Engineer: The target is a coenzyme F420:L-glutamate ligase-like domain-containing protein from a marine sediment metagenome.

Target sequence: MSIFELKKEMNKSVDLPIRVGDIIIVRSALAHVLNHSKLSDPARSRIKEIDKILHESYKNVDVGFLTIENIVIVRDY

Starting antibody Fv: VH: EVQLLESGGGLVQPGGSLRLSCAASGFDIEKNSVSWVRQAPGKGLEWVSAIRKDGGNTYYADSVKGRFTISRDNSKNTLYLQMNSLRAEDTAVYYCAKFTIAQAYWGQGTLVTVSS VL: DIQMTQSPSSLSASVGDRVTITCRASQSISLFLNWYQQKPGKAPKLLIYAALLLQSGVPSRFSGSGSGTDFTLTISSLQPEDFATYYCQQFSSSSPLTFGQGTKVEIK

Here is the predicted structure of the unmutated complex.
Amino acid sequence: MSIFELKKEMNKSVDLPIRVGDIIIVRSALAHVLNHSKLSDPARSRIKEIDKILHESYKNVDVGFLTIENIVIVRDY
Amino acid sequence: EVQLLESGGGLVQPGGSLRLSCAASGFDIEKNSVSWVRQAPGKGLEWVSAIRKDGGNTYYADSVKGRFTISRDNSKNTLYLQMNSLRAEDTAVYYCAKFTIAQAYWGQGTLVTVSS
Amino acid sequence: DIQMTQSPSSLSASVGDRVTITCRASQSISLFLNWYQQKPGKAPKLLIYAALLLQSGVPSRFSGSGSGTDFTLTISSLQPEDFATYYCQQFSSSSPLTFGQGTKVEIK
């Protein structure tokens, strides 16, 4: 596998069925890493971008009358 | 930008009626659940009523059931709270509010005073 | 209905102090808890949502922790603008959304 083929595979997007509650836990872990770890600038920048994508996936889900069963993967971008 | 603006508060005698309005902008009131939350002077926050999106079900705190009616006018993008048979304990600042997983939008509040 | 109990009801603190406020739910609410700050005459302002996550524009001295029934709001170094009343709110179930009774943070 060439370096160009590896880069192409590493940049593929995937659909990931994940609960909003789990996304929130992941974002809390990313905040901890950003605040407490020595990261290279490219790694720090990439983590911040991933965190933004995760936030955008659920931030506008309407609550107030949702049960836990009604909170599922939010993919509306 | 999401904005909520309450109006219609004032002084009323016990047993009287008032209708509160909440003008919404930046979102469609028809496609979003919206709530009324009140705060008596010097007291904490109390959820009062909500209406679900898409002309959906209405919900009320036990303290106001049968006396208060939440409604909306989608053409005016406005939420209403009709308050009947008012009691002294209904005296509060009334907020309209919209909640999502990551956001909470509140109006500025309108004061309702129920006093002889 | 899910009852939310805050502790303490009030506290006195100095600028620079670490302040801890707790909130307990009568049954598990997972991570579905918000923390609000309210100053006199103003609507509540969201500080922490989903128990853990800092709202945009909120200073990093605020943090949230906990899950299930026990939750904590921490202010690592109290500033003059942080003297206010703080509320927790659960949103894990259908109506009603319930609030804690509030914690007033006053200058010592």

Analyst: All structures and outcomes here are computed predictions, untested by experiment.

Engineer: Numbering each chain sequentially, the first round is heavy Y59H/T100E, in CDR-H2 and CDR-H3. What happens?

Analyst: The starting design has no reliable pose, so neither old residue has assignable contacts. The pair is predicted to weaken binding and is dropped. The pose stays uncertain, and neither edit can be singled out.

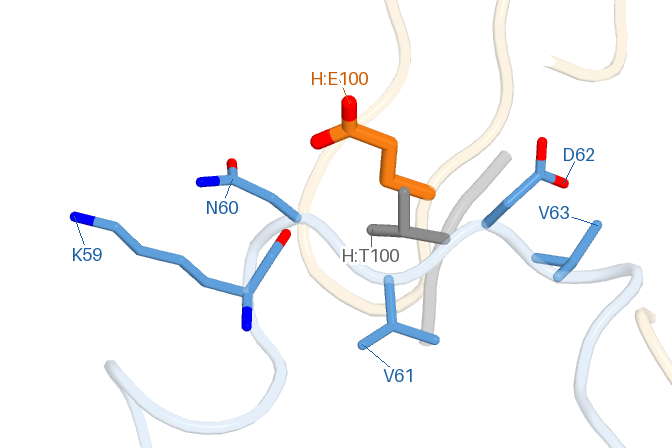
Heavy T100E near target K59 through V63, with the old side chain gray, the new one orange and target residues blue. Each close-up shows one of several predicted models, with close polar atoms joined by dashes; the description keeps to bonds found in a majority of the models.

Engineer: What about heavy A102L, in CDR-H3?

Analyst: The alanine's partners are likewise unknown. Predicted affinity decreases, so alanine stays. Leucine may be too bulky, but there is no dependable structure to show it.

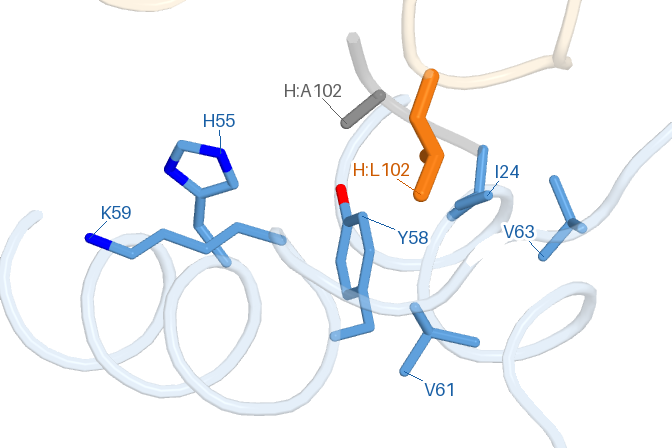
Heavy A102L with target H55, Y58, K59 and V61.

Engineer: And heavy Y59E alone?

Analyst: With the tyrosine's contacts still undefined, this edit leaves predicted affinity about the same. Swapping the ring for an acid does not settle the pose, and the starting sequence stands.

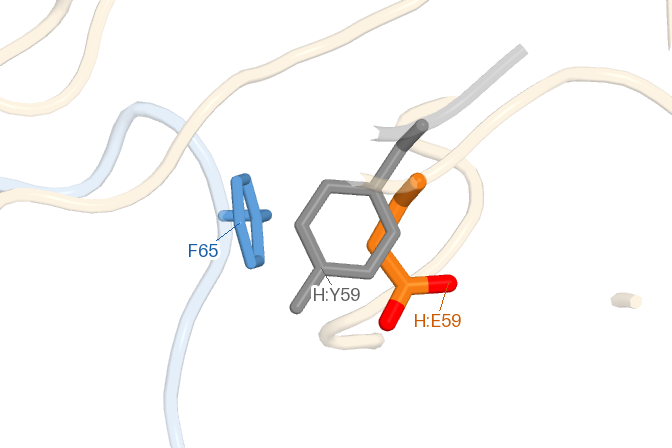
Heavy Y59E with target F65.

Engineer: Next comes heavy I101V with light S95Y, in CDR-H3 and CDR-L3.

Analyst: Neither old residue can be placed against the target. Together the edits are predicted to strengthen binding, giving the best design so far. A credible pose appears: heavy V101 nestles against target V20, Y58 and V61, with a backbone hydrogen bond to V61. Light Y95 rests on target G64 and hydrogen bonds to the V63 backbone. A compact valine may suit that hydrophobic patch, and a ring can lie close to glycine, but the credit belongs to the pair.

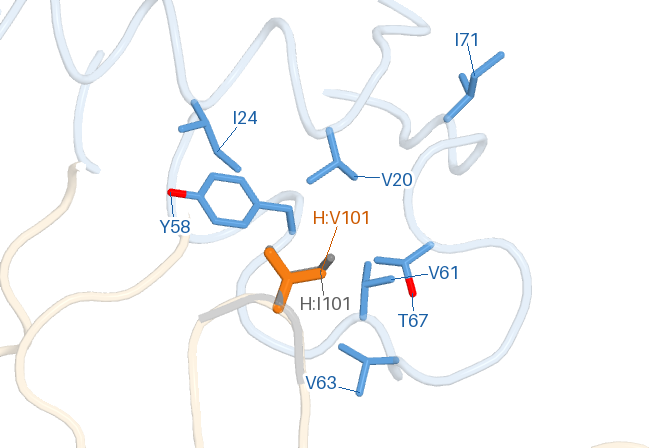
Heavy I101V with target V20, Y58, V61 and V63.

Engineer: From there, how does heavy K53I with light S94A fare?

Analyst: Heavy K53, in CDR-H2, lies against target D62, while light S94, in CDR-L3, grazes G64. Predicted affinity decreases, and both edits are discarded. The pose becomes unreliable again. A branched hydrophobe may sit poorly beside an acid, or the serine hydroxyl may matter; this round cannot separate them.

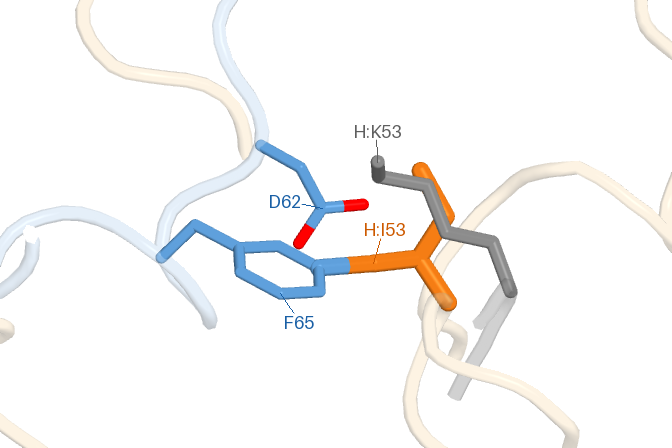
Heavy K53I with target D62 and F65.

Engineer: What does light S30D do in CDR-L1?

Analyst: The serine sits against target I68. The edit is predicted to strengthen binding and is carried forward. Aspartate only brushes I68, while neighboring light L31 gains contact with target G21. The loop may settle better against that helix, though the aspartate's own contacts don't explain the gain.

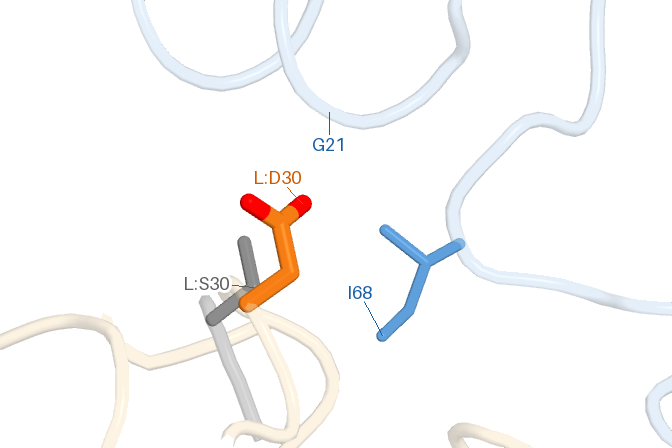
Light S30D with target G21 and I68.

Engineer: And next door, light L31V?

Analyst: The leucine covers G21, I24 and I25 on a target helix. Predicted affinity increases, so valine joins the best design so far. It keeps those partners, while light F32 reaches target G21, light L52 reaches I25, and light D30 forms a salt bridge with R19. The shorter side chain probably lets its neighbors approach the helix.

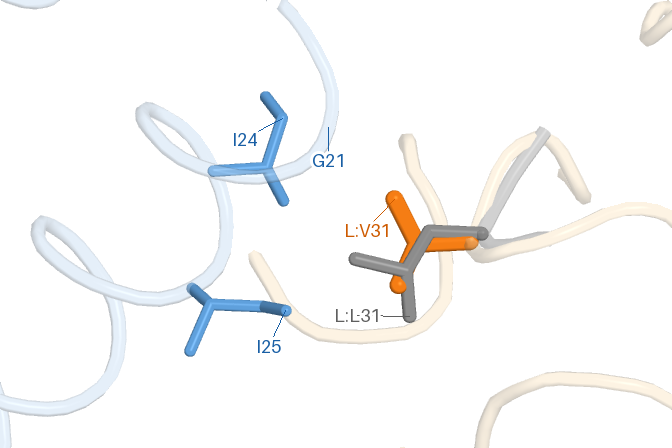
Light L31V with target G21, I24 and I25.

Engineer: Staying in CDR-L1, what about light S28D?

Analyst: This serine makes only glancing contact with target I68. Predicted affinity is essentially unchanged, and serine is retained. Aspartate is just as peripheral, which suggests the position contributes little.

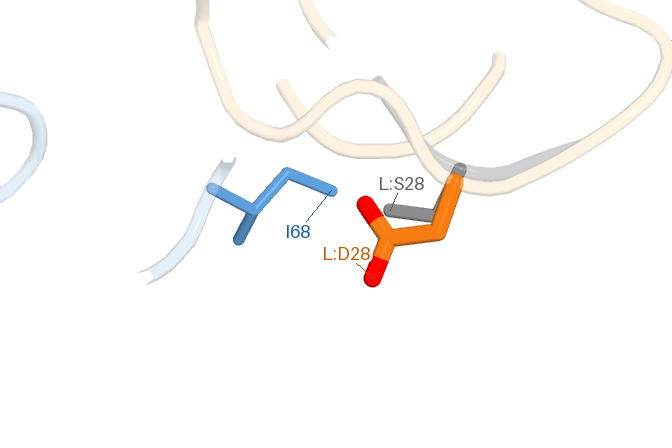
Light S28D with target I68.

Engineer: The next round edits the framework, with light Y49N.

Analyst: The tyrosine hydrogen bonds to target R27 and Y58 and leans on Y58. Predicted affinity decreases sharply, so the edit is rejected. Asparagine holds no lasting contact, and heavy A102 loses its backbone hydrogen bond to target K59. Though polar, asparagine probably lacks the reach and ring surface this site needs.

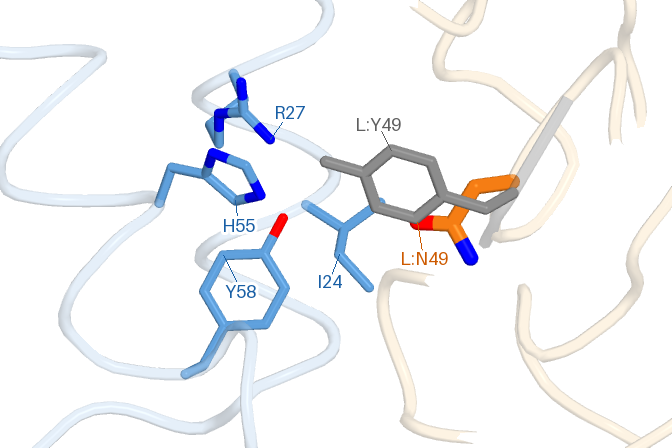
Light Y49N with target R27, H55 and Y58.

Engineer: How about light Y95H?

Analyst: Here the tyrosine rests on target G64. Histidine is predicted to weaken binding and is not kept. It finds no stable partner. Heavy D54 picks up target F65 and light S94 picks up V63, but heavy V101 loses L66 and light V31 loses G21. The smaller, more polar ring may seat the target loop less well.

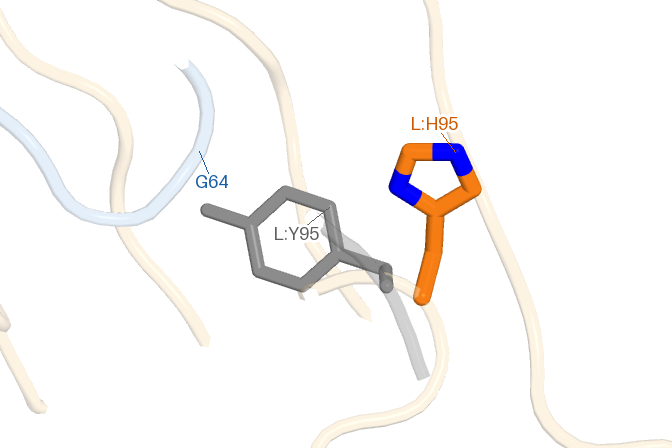
Light Y95H with target G64.

Engineer: Back in the framework, what does light Y49L give?

Analyst: It replaces the same tyrosine that engages target R27 and Y58. Predicted affinity decreases, though less than with asparagine, and tyrosine stays. Leucine makes no persistent contact. Heavy F99 loses its backbone hydrogen bond to target V63, and heavy T100 loses both its bond to the K59 backbone and its contact with N60. Both replacements disturb CDR-H3, so the tyrosine plausibly helps position the target for the heavy chain.

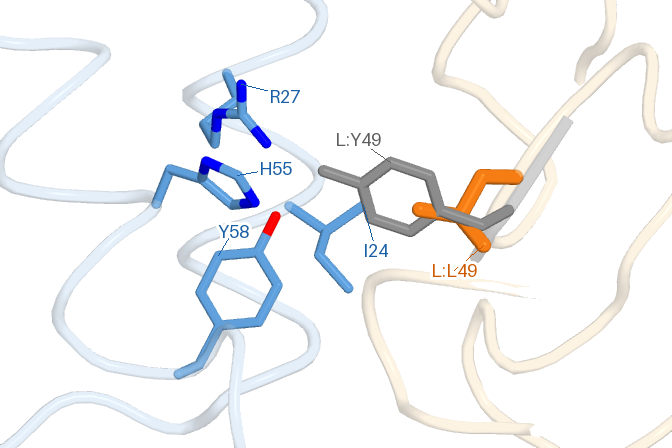
Light Y49L with target R27, H55 and Y58.

Engineer: Then there is light L53R, in CDR-L2.

Analyst: The leucine fits against I24, R27 and S28 on the target helix. Arginine is predicted to weaken binding greatly and is set aside. No trustworthy pose remains. The likely cause is a long, positive side chain placed beside target R27 and over hydrophobic I24.

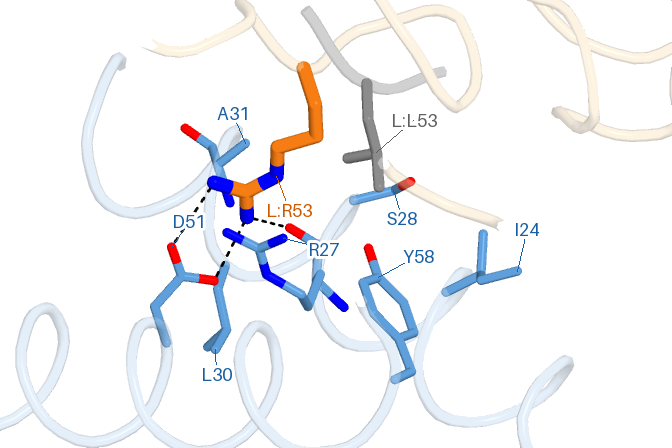
Light L53R with target I24, R27 and S28.

Engineer: What happens with heavy K53G?

Analyst: In the best design so far, this lysine lies against target F65. Predicted affinity increases, and the edit is adopted. Glycine hardly reaches F65, but heavy R52 and light S94 now press on target G64, and S94 hydrogen bonds to the L66 backbone. Removing the side chain may give the target loop room to settle. That would fit the earlier result with bulky isoleucine, although it came with another edit.

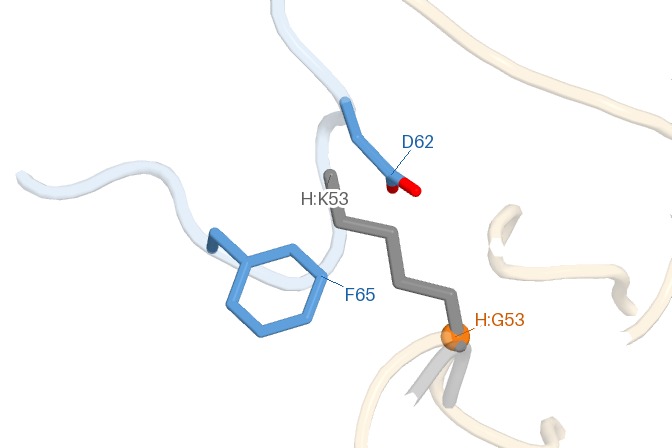
Heavy K53G with target D62 and F65.

Engineer: And light D30Q?

Analyst: The aspartate now lies against target I68. The edit is predicted to weaken binding, so aspartate remains. Glutamine keeps the I68 contact; light Y49 gains a hydrogen bond to target H55, while light L52 loses I24. Aspartate outdoes both serine and glutamine, perhaps through its charge near target R19, but that salt bridge is not consistently present.

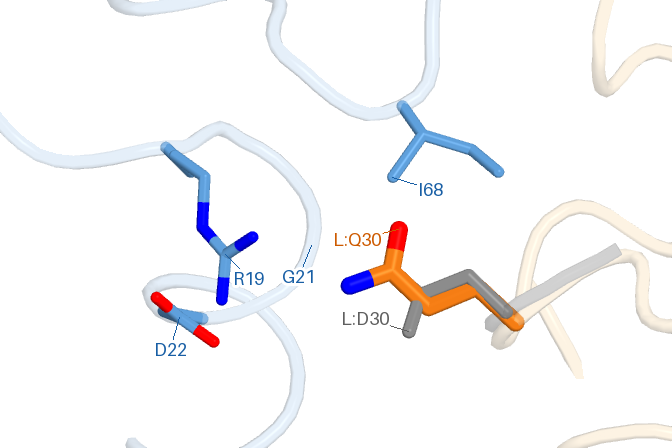
Light D30Q with target R19, G21, D22 and I68.

Engineer: What about heavy A102P?

Analyst: The alanine touches target K59, and their backbones share a hydrogen bond. Predicted affinity decreases steeply, the edit is dropped, and the pose is no longer dependable. Proline has no amide hydrogen and restricts the backbone, either of which could break that pairing. Since leucine also fared worse, the position seems to suit a small residue with an ordinary backbone.

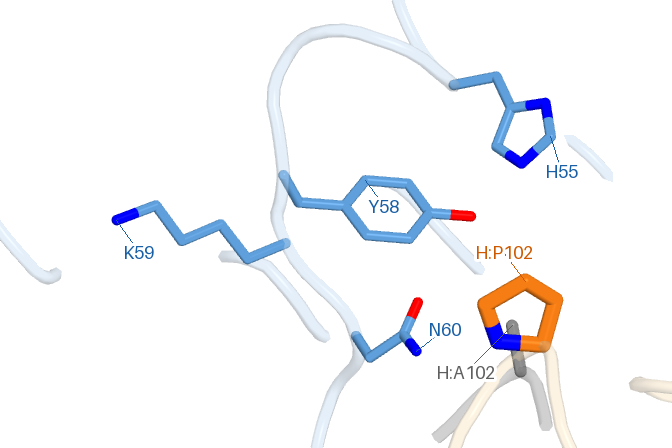
Heavy A102P with target Y58, K59 and N60.

Engineer: Which design is best overall?

Analyst: The one carrying heavy K53G/I101V and light S30D/L31V/S95Y. Its predicted affinity is far above that of the starting design, and its modelled interface is confident.

Final sequence: VH: EVQLLESGGGLVQPGGSLRLSCAASGFDIEKNSVSWVRQAPGKGLEWVSAIRGDGGNTYYADSVKGRFTISRDNSKNTLYLQMNSLRAEDTAVYYCAKFTVAQAYWGQGTLVTVSS VL: DIQMTQSPSSLSASVGDRVTITCRASQSIDVFLNWYQQKPGKAPKLLIYAALLLQSGVPSRFSGSGSGTDFTLTISSLQPEDFATYYCQQFSSSYPLTFGQGTKVEIK

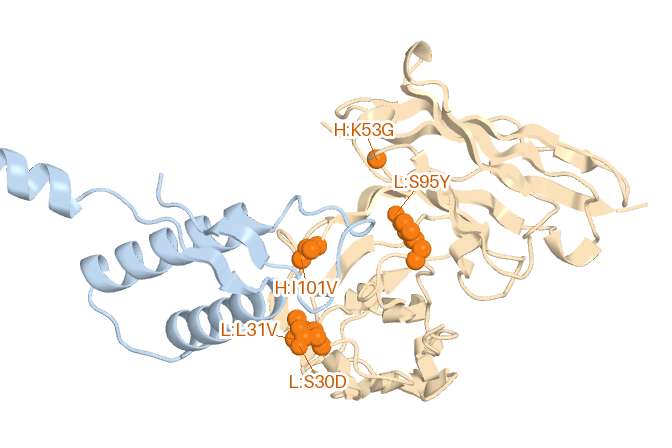
The final complex, with the target pale blue, the binder pale orange and side chains that differ from the start as orange spheres.

Engineer: So what does this target want from a binder?

Analyst: The predictions favor a grip on both its K59 to I68 loop and its helical surface. The loop is held largely by hydrogen bonds to its backbone: heavy F99 to V63, T100 and A102 to K59, V101 to V61, R52 to G64, and light S94 to G64 and L66. Heavy S33 also bonds to target D62. Here the preference is for compact residues, with valine at heavy 101, alanine at heavy 102 and glycine at heavy 53, plus tyrosine at light 95 over target G64.

The helical stretch from V20 to S28 favors hydrophobic partners, supplied by light V31, F32, A50, L52 and L53. Light 49 prefers tyrosine, whose ring and hydroxyl can engage target Y58 and R27, and light 30 prefers aspartate at the edge.

The predictions argue against arginine at light 53, proline or bulk at heavy 102, smaller substitutes for the light 49 and 95 tyrosines, and neutral residues such as serine or glutamine at light 30.